# Engineering an antibody Fv against an Ophiocordyceps Ecp2 domain protein

The target was an Ecp2 effector protein domain-containing protein from the fungus Ophiocordyceps, possibly just one domain of it. The binding site comprised a largely nonpolar loop, neighbouring helices and a short strand. All structures and outcomes here were computed, and none was measured.

Target sequence: MRPFFVLICSLVLAEGRILRPKSYSRFFPTKQTRANITDTAQMEKRDYNTAHCSGPDPASIKVIREGINYLSSLGGPPFLPQGPGSCSRVSCSWNSAIWLCNDNPSTLLISNWPDVARSAQRIVDACSELKTDGGRVKGYSIEPGGWRVVIGHTVC

Starting Fv: VH: EVQLVESGGVVVQPGGSLRLSCAASGFTSSTYNMSWVRQAPGKGLEWVSLIFVPGNIKYYADSVKGRFTISRDNSKNSLYLQMSSLRAEDTALYYCASVYYDYDSPRFTGMDVWGKGTTVTVSS VL: DIQMTQSPSSLSASVGDRVTITCQASQVIYFHLNWYQQKPGKAPKLLIYDASSLHTGVPSRFSGSGSGTDFTFTISSLQPEDIATYYCQQSHKFPWTFGPGTKVDIK

Here is the predicted structure of the unmutated complex.
Amino acid sequence: MRPFFVLICSLVLAEGRILRPKSYSRFFPTKQTRANITDTAQMEKRDYNTAHCSGPDPASIKVIREGINYLSSLGGPPFLPQGPGSCSRVSCSWNSAIWLCNDNPSTLLISNWPDVARSAQRIVDACSELKTDGGRVKGYSIEPGGWRVVIGHTVC
Amino acid sequence: EVQLVESGGVVVQPGGSLRLSCAASGFTSSTYNMSWVRQAPGKGLEWVSLIFVPGNIKYYADSVKGRFTISRDNSKNSLYLQMSSLRAEDTALYYCASVYYDYDSPRFTGMDVWGKGTTVTVSS
Amino acid sequence: DIQMTQSPSSLSASVGDRVTITCQASQVIYFHLNWYQQKPGKAPKLLIYDASSLHTGVPSRFSGSGSGTDFTFTISSLQPEDIATYYCQQSHKFPWTFGPGTKVDIK
């Protein structure tokens, strides 16, 4: 039993929460963590459609490609709560994750999930340390309309 | 507590038109999206339509595309289904349901609050 | 469109029995599967969302598992009030589709 109360400063048991085995069934988001992403969003000038290869610890390329396929198949629109710096972890499996972040002060409706998947693929294409499935990748991509995708390692 | 009440189901002739209404009470959030689901006599459930409130985005089953229009009136806290070119196979009990959109996922999940339905019969 | 199938189409079991219903999707739907209970003459009621998450107020004897294309719904100890038809429904991709239902009776 891990006491995830180390997250800040309170001891709170997560009653009713179900821990799932590591599998593709973990492609659902966990709780949004706004503060952990805010420092990467402090760009004064936007470099749209360009991948930036800095950020959290690197993720597995193989798993991230599976996450990209998942996002490409998802129905309905991505709709994000008010930002700035509001991030949803839209894919997480085997400790490799994709986040979708709203940098606008208002809520944001993104046209479709394939646009999000394409943004993630841009990071994989530009930022992969090795081109094989055993390689690692991290980074972010800033999109027109004030949103970004982030790739990296996290517990899931 | 949220309650949904459908109305407007009647007997209509083939080719006719009809508007169903779904009145919501106890609904305090505009973040809930709405869906129509129908059930023909003695048959299973069939999803008909959904409206995603942000952006007013609408989805339809192939069997009703071009004939049915989903809409909402926020001032009346009501959902509508405008049906036209009705066919015998549209005969069913029509439910409205609320649909939860999880902003943390961000995607739709289940249909969690259902009305009791209103019956549409298409016959001559 | 994603076609959903269920097995069995009906079953009869005794109070206290473990009941298992399966659902299969024609395409990968990951974990985006919901289970509904419909008692005779009543509206459907959401029991399970996202394959395995119990909806608020649903008794713990109900559970769900699976991912991809193959899913299982279980009642660990059947009760008289569980007489109903159970439907799976995929919410991964429009149009949304239901399984044909499984009727559960007490013998």

Numbering is sequential along each chain. Antibody residues are marked VH or VL, and their contact partners belong to the target.

## Variant 1

VL p.His32Tyr replaced a CDR-L1 histidine that packed against target Tyr70. It yielded a binder predicted to grip far less firmly than the starting design. No reliable pose emerged, perhaps because the larger ring did not fit.

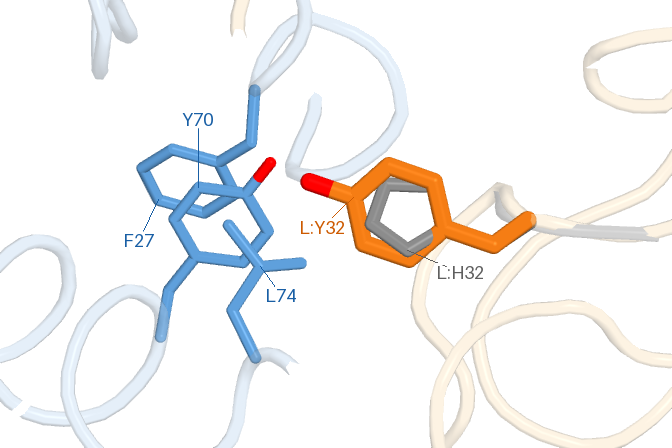
VL p.His32Tyr near target Phe27, Tyr70 and Leu74, with the old side chain gray, the new one orange and target residues blue. Here and below, any dashes link polar atoms that lie close in one sampled model; the text goes by what most predictions agree on, which may be fewer bonds.

## Variant 2

VL p.Tyr30Ile removed a CDR-L1 ring lying against target Phe27 and Tyr70. Predicted binding was far looser, with no dependable pose. A branched aliphatic group may have substituted poorly for a broad aromatic face.

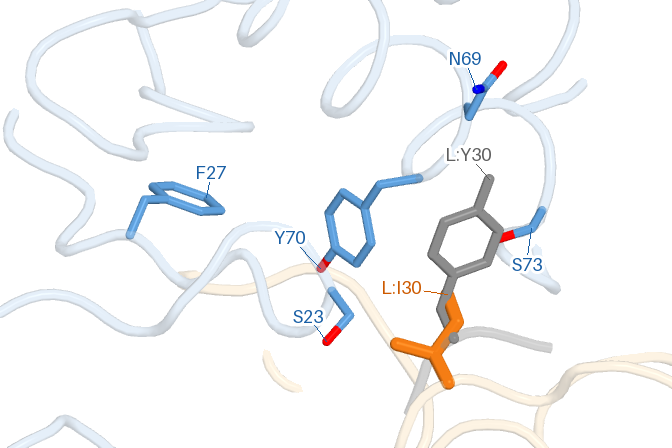
VL p.Tyr30Ile near target Phe27 and Tyr70.

## Variant 3

VH p.Tyr101Asp altered a CDR-H3 tyrosine that packed on target Phe79 and hydrogen-bonded to the backbone of Pro77 and Phe79. According to the model, binding decreased sharply, and the pose was uncertain. Aspartate probably lacked the reach while bringing charge to a nonpolar patch.

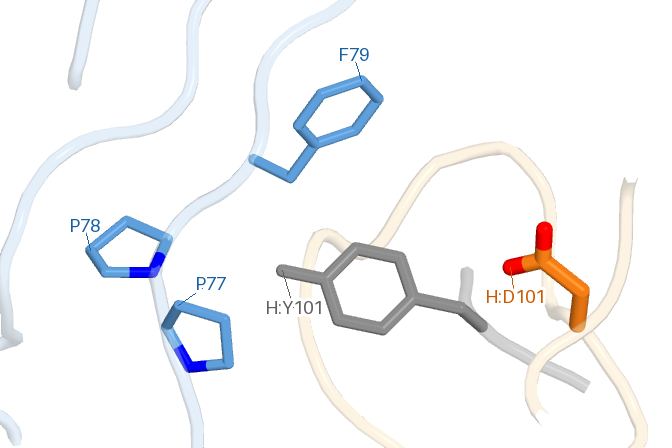
VH p.Tyr101Asp beside target Pro77, Pro78 and Phe79.

## Variant 4

VL p.Asp50Glu lengthened a CDR-L2 residue that grazed target Arg20. The modelled interface remained about as strong. The pose shifted and glutamate found no steady partner, suggesting that the original contact mattered little.

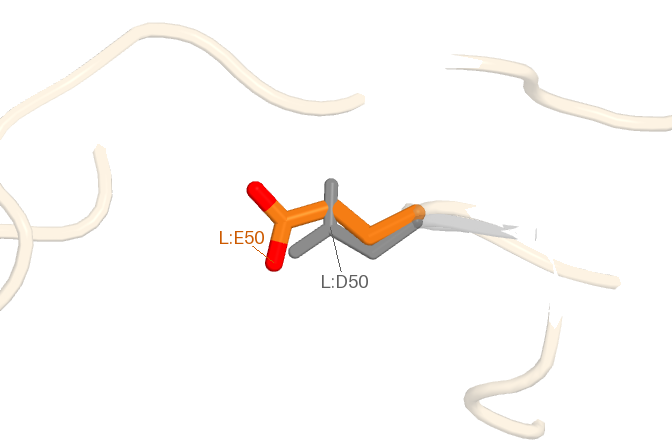
VL p.Asp50Glu, with no target residue close enough to draw.

## Variant 5

VL p.Tyr30His placed a smaller, more polar ring where tyrosine met target Phe27 and Tyr70. This greatly reduced predicted binding. No reliable pose was found, so aromaticity alone appeared insufficient.

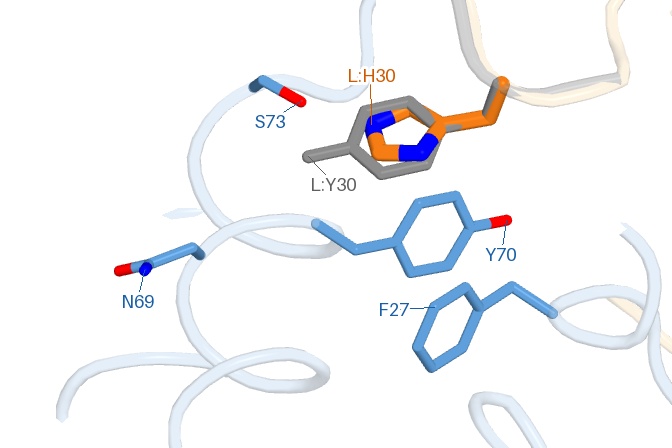
VL p.Tyr30His near target Phe27 and Tyr70.

## Variant 6

VL p.His92Leu changed a CDR-L3 residue that packed against target Tyr70, Ser73 and Leu74 and hydrogen-bonded to Ser73 and Gly75. Predicted affinity improved, and this variant became the current lead.

Leucine gave up Tyr70 and the Ser73 hydrogen bonds but kept the packing on Ser73 and Leu74 and the backbone bond to Gly75. In the shifted pose, VL Phe31 reached Tyr70, VL Lys93 met Ser73 and VH Pro106 met Ser88. A nonpolar side chain probably suited Leu74 better, although the rearrangement may also have contributed.

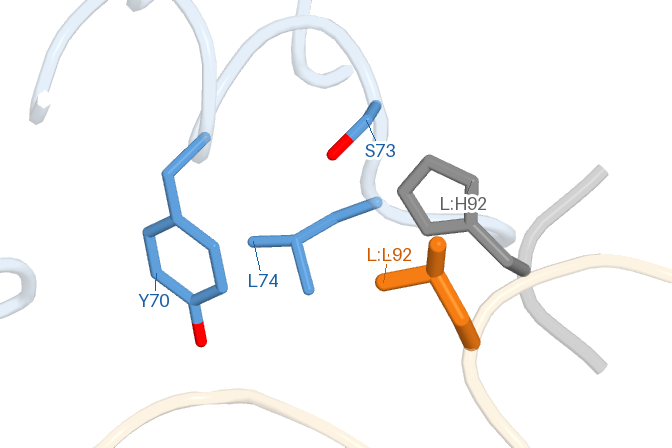
VL p.His92Leu beside target Tyr70, Ser73 and Leu74.

## Variant 7

VH p.Pro54Tyr + p.Gly55Asp + p.Tyr103Phe + p.Asp104Gly changed CDR-H2 and CDR-H3. VH Pro54 and Tyr103 had packed on target Phe79, the latter also bonding through its backbone to Ser88. VH Gly55 had brushed Leu109, and VH Asp104 had brushed Ser88 and Arg89.

The binder was predicted to grip less firmly than the current lead. Both new rings touched Phe79, and VH Phe103 added Phe28 and Pro81, but the Ser88 bond disappeared as the pose moved. Glycine may have loosened the loop, though no substitution could be singled out.

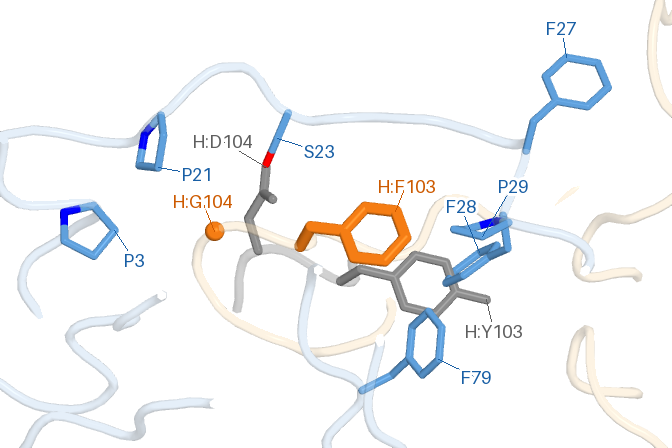
VH p.Tyr103Phe + p.Asp104Gly near target Phe28 and Phe79.

## Variant 8

VH p.Thr28Glu + p.Ser105Arg came with VL p.Asp50Leu + p.Ser53Arg. VH Thr28 had no steady partner and VH Ser105 grazed target Arg89, while VL Asp50 packed on Arg20 and VL Ser53 brushed it.

Predicted binding was on par with the current lead, which was retained. The pose shifted, both Arg20 contacts vanished, and VH Arg105 sat near the like-charged Arg89. These positions seemed tolerant, although opposing effects could have cancelled.

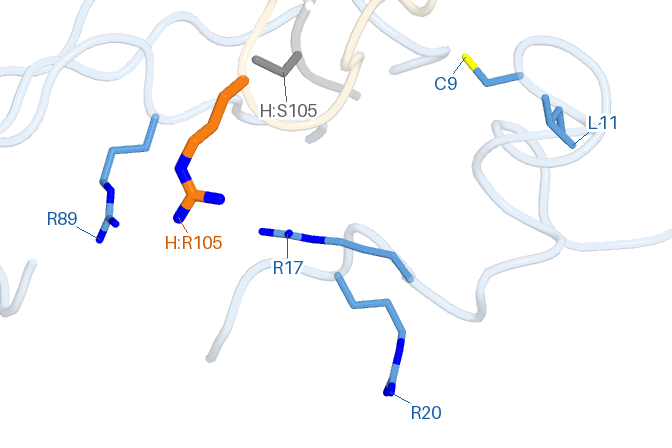
VH p.Ser105Arg near target Arg20 and Arg89.

## Variant 9

VL p.Tyr30Ile was repeated in the current lead, where the tyrosine packed against target Ile18 and Tyr70. According to the model, binding fell steeply, again without a dependable pose. The need for tyrosine apparently persisted in this background.

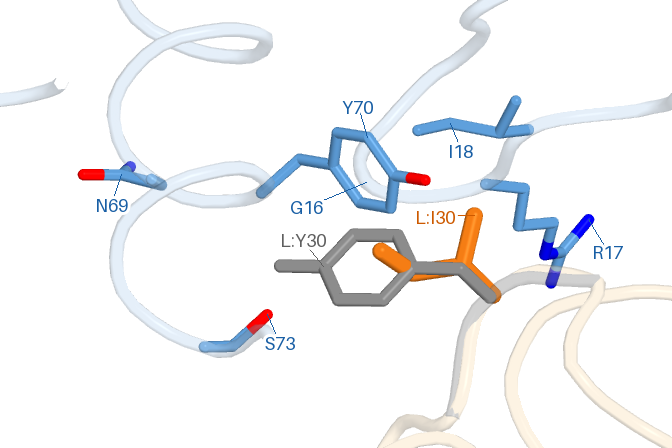
VL p.Tyr30Ile near target Ile18 and Tyr70.

## Variant 10

VL p.Tyr30Asp exchanged the same ring, against target Ile18 and Tyr70, for a short acid. The modelled interface weakened greatly. Aspartate still touched Tyr70, but the pose shifted and VL Phe31 lost that partner. Tyrosine may therefore have helped seat its neighbour.

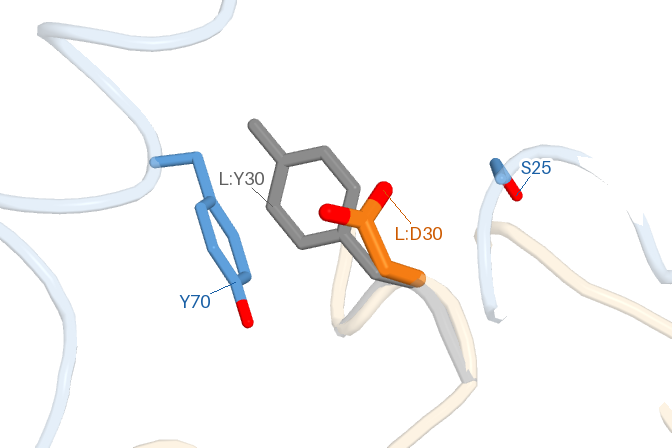
VL p.Tyr30Asp near target Ser25 and Tyr70.

## Variant 11

VH p.Tyr100Ala + p.Arg107Asn came with VL p.Tyr30Leu + p.Tyr49Arg. VH Tyr100 and framework VL Tyr49 had packed on target Tyr24, VH Arg107 had grazed Tyr70, and VL Tyr30 had met Ile18 and Tyr70.

Together they greatly reduced predicted binding, leaving no reliable pose. Lost aromatic packing was a plausible cause, but the effects were not separated.

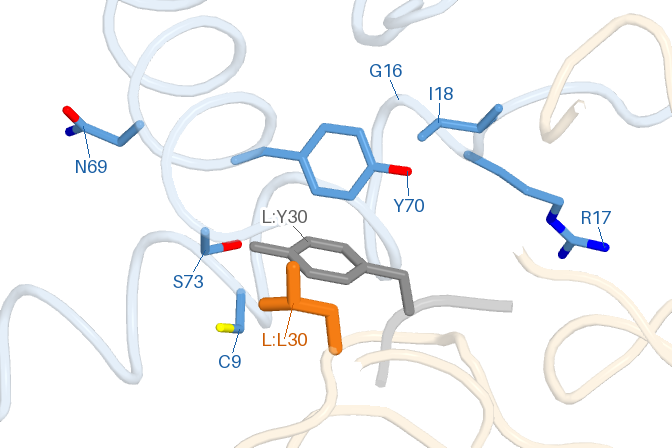
VL p.Tyr30Leu near target Ile18 and Tyr70.

## Variant 12

VH p.Thr28Arg + p.Phe52Leu + p.Asp102Leu came with VL p.Ser53His. VH Phe52 in CDR-H2 had packed on target Pro77 and Phe79, VL Ser53 had grazed Arg20, and the other two lacked steady contacts.

Predicted affinity declined. VH Leu52 kept both partners, while VH Leu102 and VL His53 only brushed the region around Arg17. In the shifted pose, VH Ile57 and Tyr101 both lost Pro77, suggesting a poorer fit to the target loop.

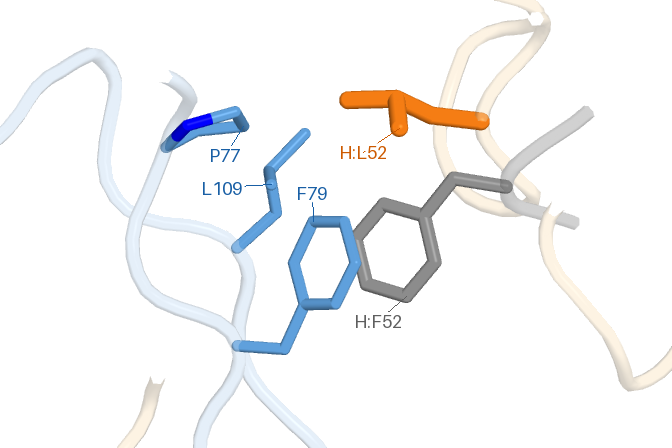
VH p.Phe52Leu beside target Pro77, Phe79 and Leu109.

## Variant 13

VH p.Tyr101Phe removed the hydroxyl that bonded to the backbone of target Pro77 and Phe79. The resulting binder was predicted to grip less firmly. The ring still packed on Phe79, joined by VH Pro106 as the pose moved, but both hydrogen bonds were gone. The hydroxyl thus appeared to contribute beyond the ring's packing.

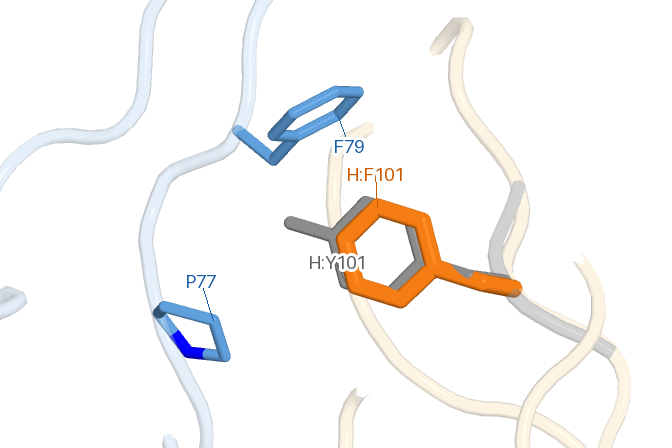
VH p.Tyr101Phe beside target Pro77 and Phe79.

## Variant 14

VL p.Tyr30Leu, now alone, replaced the ring touching target Ile18 and Tyr70. Predicted binding was far looser, with no dependable pose. This substitution could by itself have accounted for variant 11, and hydrophobicity seemed inadequate without tyrosine's shape or hydroxyl.

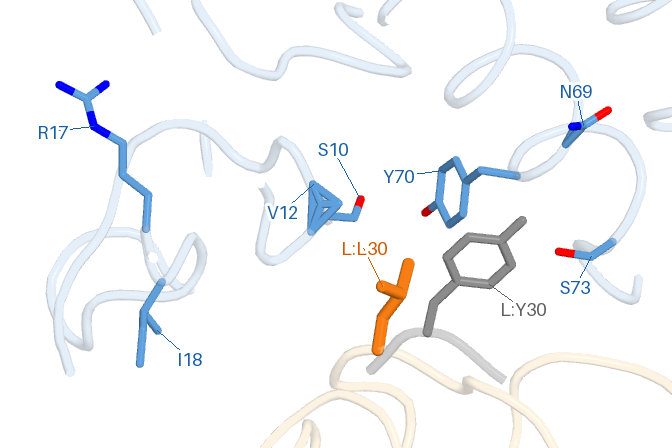
VL p.Tyr30Leu near target Ile18 and Tyr70.

## Variant 15

VH p.Phe52Leu + p.Tyr101Leu + p.Asp102Tyr + p.Arg107Met included two rings that engaged target Pro77 and Phe79. VH Asp102 had no steady partner, and VH Arg107 grazed Tyr70.

According to the model, binding decreased. The pose shifted and new contacts formed, notably VH Met107 against Pro21, Tyr70, Val90 and Trp113. However, VH Leu52 and Leu101 both lacked Phe79, and VH Ile57 lost Pro77. The added packing apparently could not offset a poorer hold on the loop.

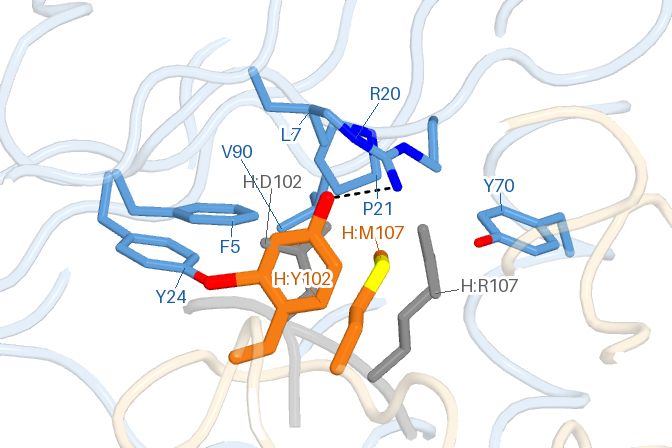
VH p.Asp102Tyr + p.Arg107Met near target Pro21, Tyr24, Tyr70 and Val90.

## Variant 16

VH p.Thr31Asp + p.Pro106Ala + p.Gly110Tyr came with VL p.His32Leu. VH Pro106 had packed on target Ser88 and Trp113, and VL His32 had packed on and hydrogen-bonded to Tyr70. The other two had no steady contacts.

The modelled interface strengthened, and this variant became the current lead. VH Ala106 kept Trp113, VL Leu32 kept its Tyr70 packing, and VH Asp31 and Tyr110 found no steady partners. In the shifted pose, VH Arg107 hydrogen-bonded to Tyr70, while VH Tyr101 lost its Pro77 bond. Leucine may have fitted where the bulkier tyrosine of variant 1 had not, but credit belonged to the set as a whole.

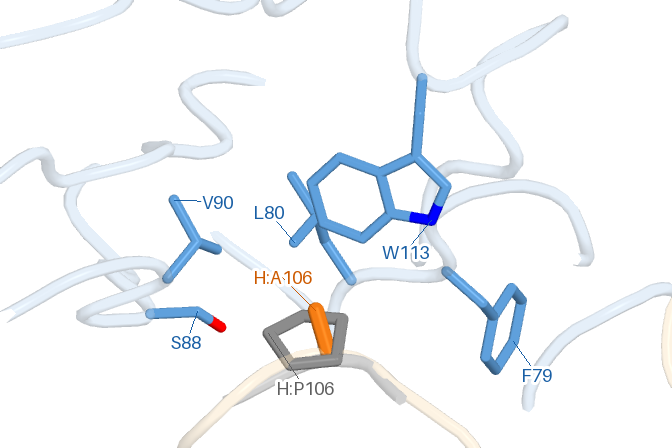
VH p.Pro106Ala near target Ser88, Val90 and Trp113.

## Variant 17

VH p.Phe27Tyr added a hydroxyl to a CDR-H1 residue without steady target contacts. Predicted binding was essentially unaltered, so the current lead stood. Although the pose shifted, tyrosine likewise found no partner.

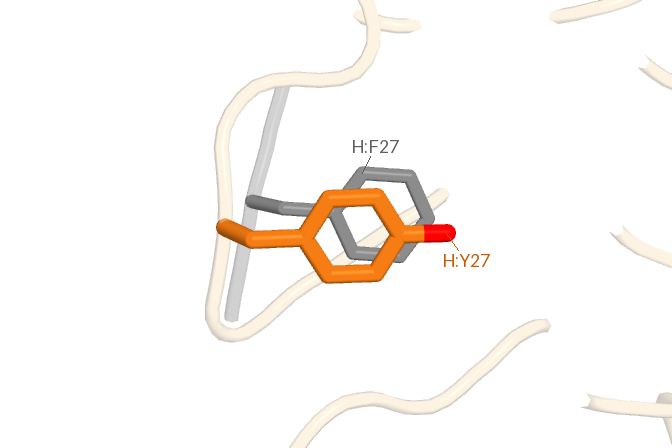
VH p.Phe27Tyr, with no target residue close enough to draw.

## The final design

Variant 16 was the best overall, combining VH p.Thr31Asp + p.Pro106Ala + p.Gly110Tyr with VL p.His32Leu + p.His92Leu. It had a confidently modelled interface and was predicted to bind far better than the starting Fv.

Final Fv: VH: EVQLVESGGVVVQPGGSLRLSCAASGFTSSDYNMSWVRQAPGKGLEWVSLIFVPGNIKYYADSVKGRFTISRDNSKNSLYLQMSSLRAEDTALYYCASVYYDYDSARFTYMDVWGKGTTVTVSS VL: DIQMTQSPSSLSASVGDRVTITCQASQVIYFLLNWYQQKPGKAPKLLIYDASSLHTGVPSRFSGSGSGTDFTFTISSLQPEDIATYYCQQSLKFPWTFGPGTKVDIK

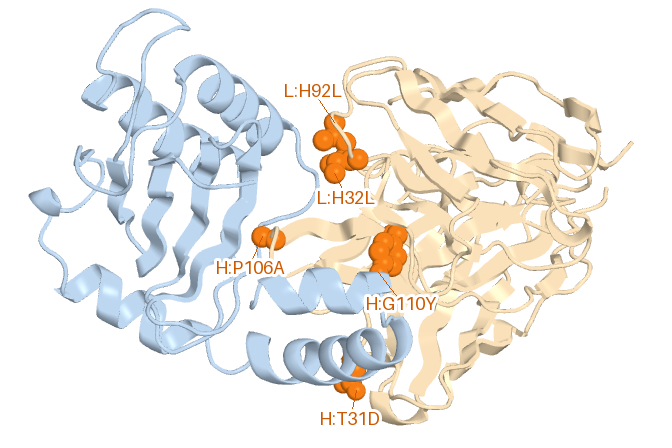
The final complex, with the target pale blue, the binder pale orange and side chains differing from the start as orange spheres.

## What the predictions favored

The predictions favored a hold on two target features. The Pro77–Pro81 loop took nonpolar and aromatic packing from VH Phe52, Pro54, Ile57, Tyr101 and Tyr103, with the VH Tyr101 hydroxyl bonding to the Phe79 backbone. Target Tyr70 took VL Tyr30, Phe31 and Leu32, plus a hydrogen bond from VH Arg107. Between these features, leucine at VL 92 suited target Ser73 and Leu74. The backbone of VH 103 and 104 bonded to target Ser88 and Arg89, and alanine sufficed at VH 106 against Trp113.

The predictions disfavored every tested replacement of VL Tyr30 or VH Tyr101, as well as tyrosine at VL 32. Substitutions confined to the periphery offered little, and new contacts elsewhere did not appear to repay a weaker hold on target Pro77 and Phe79.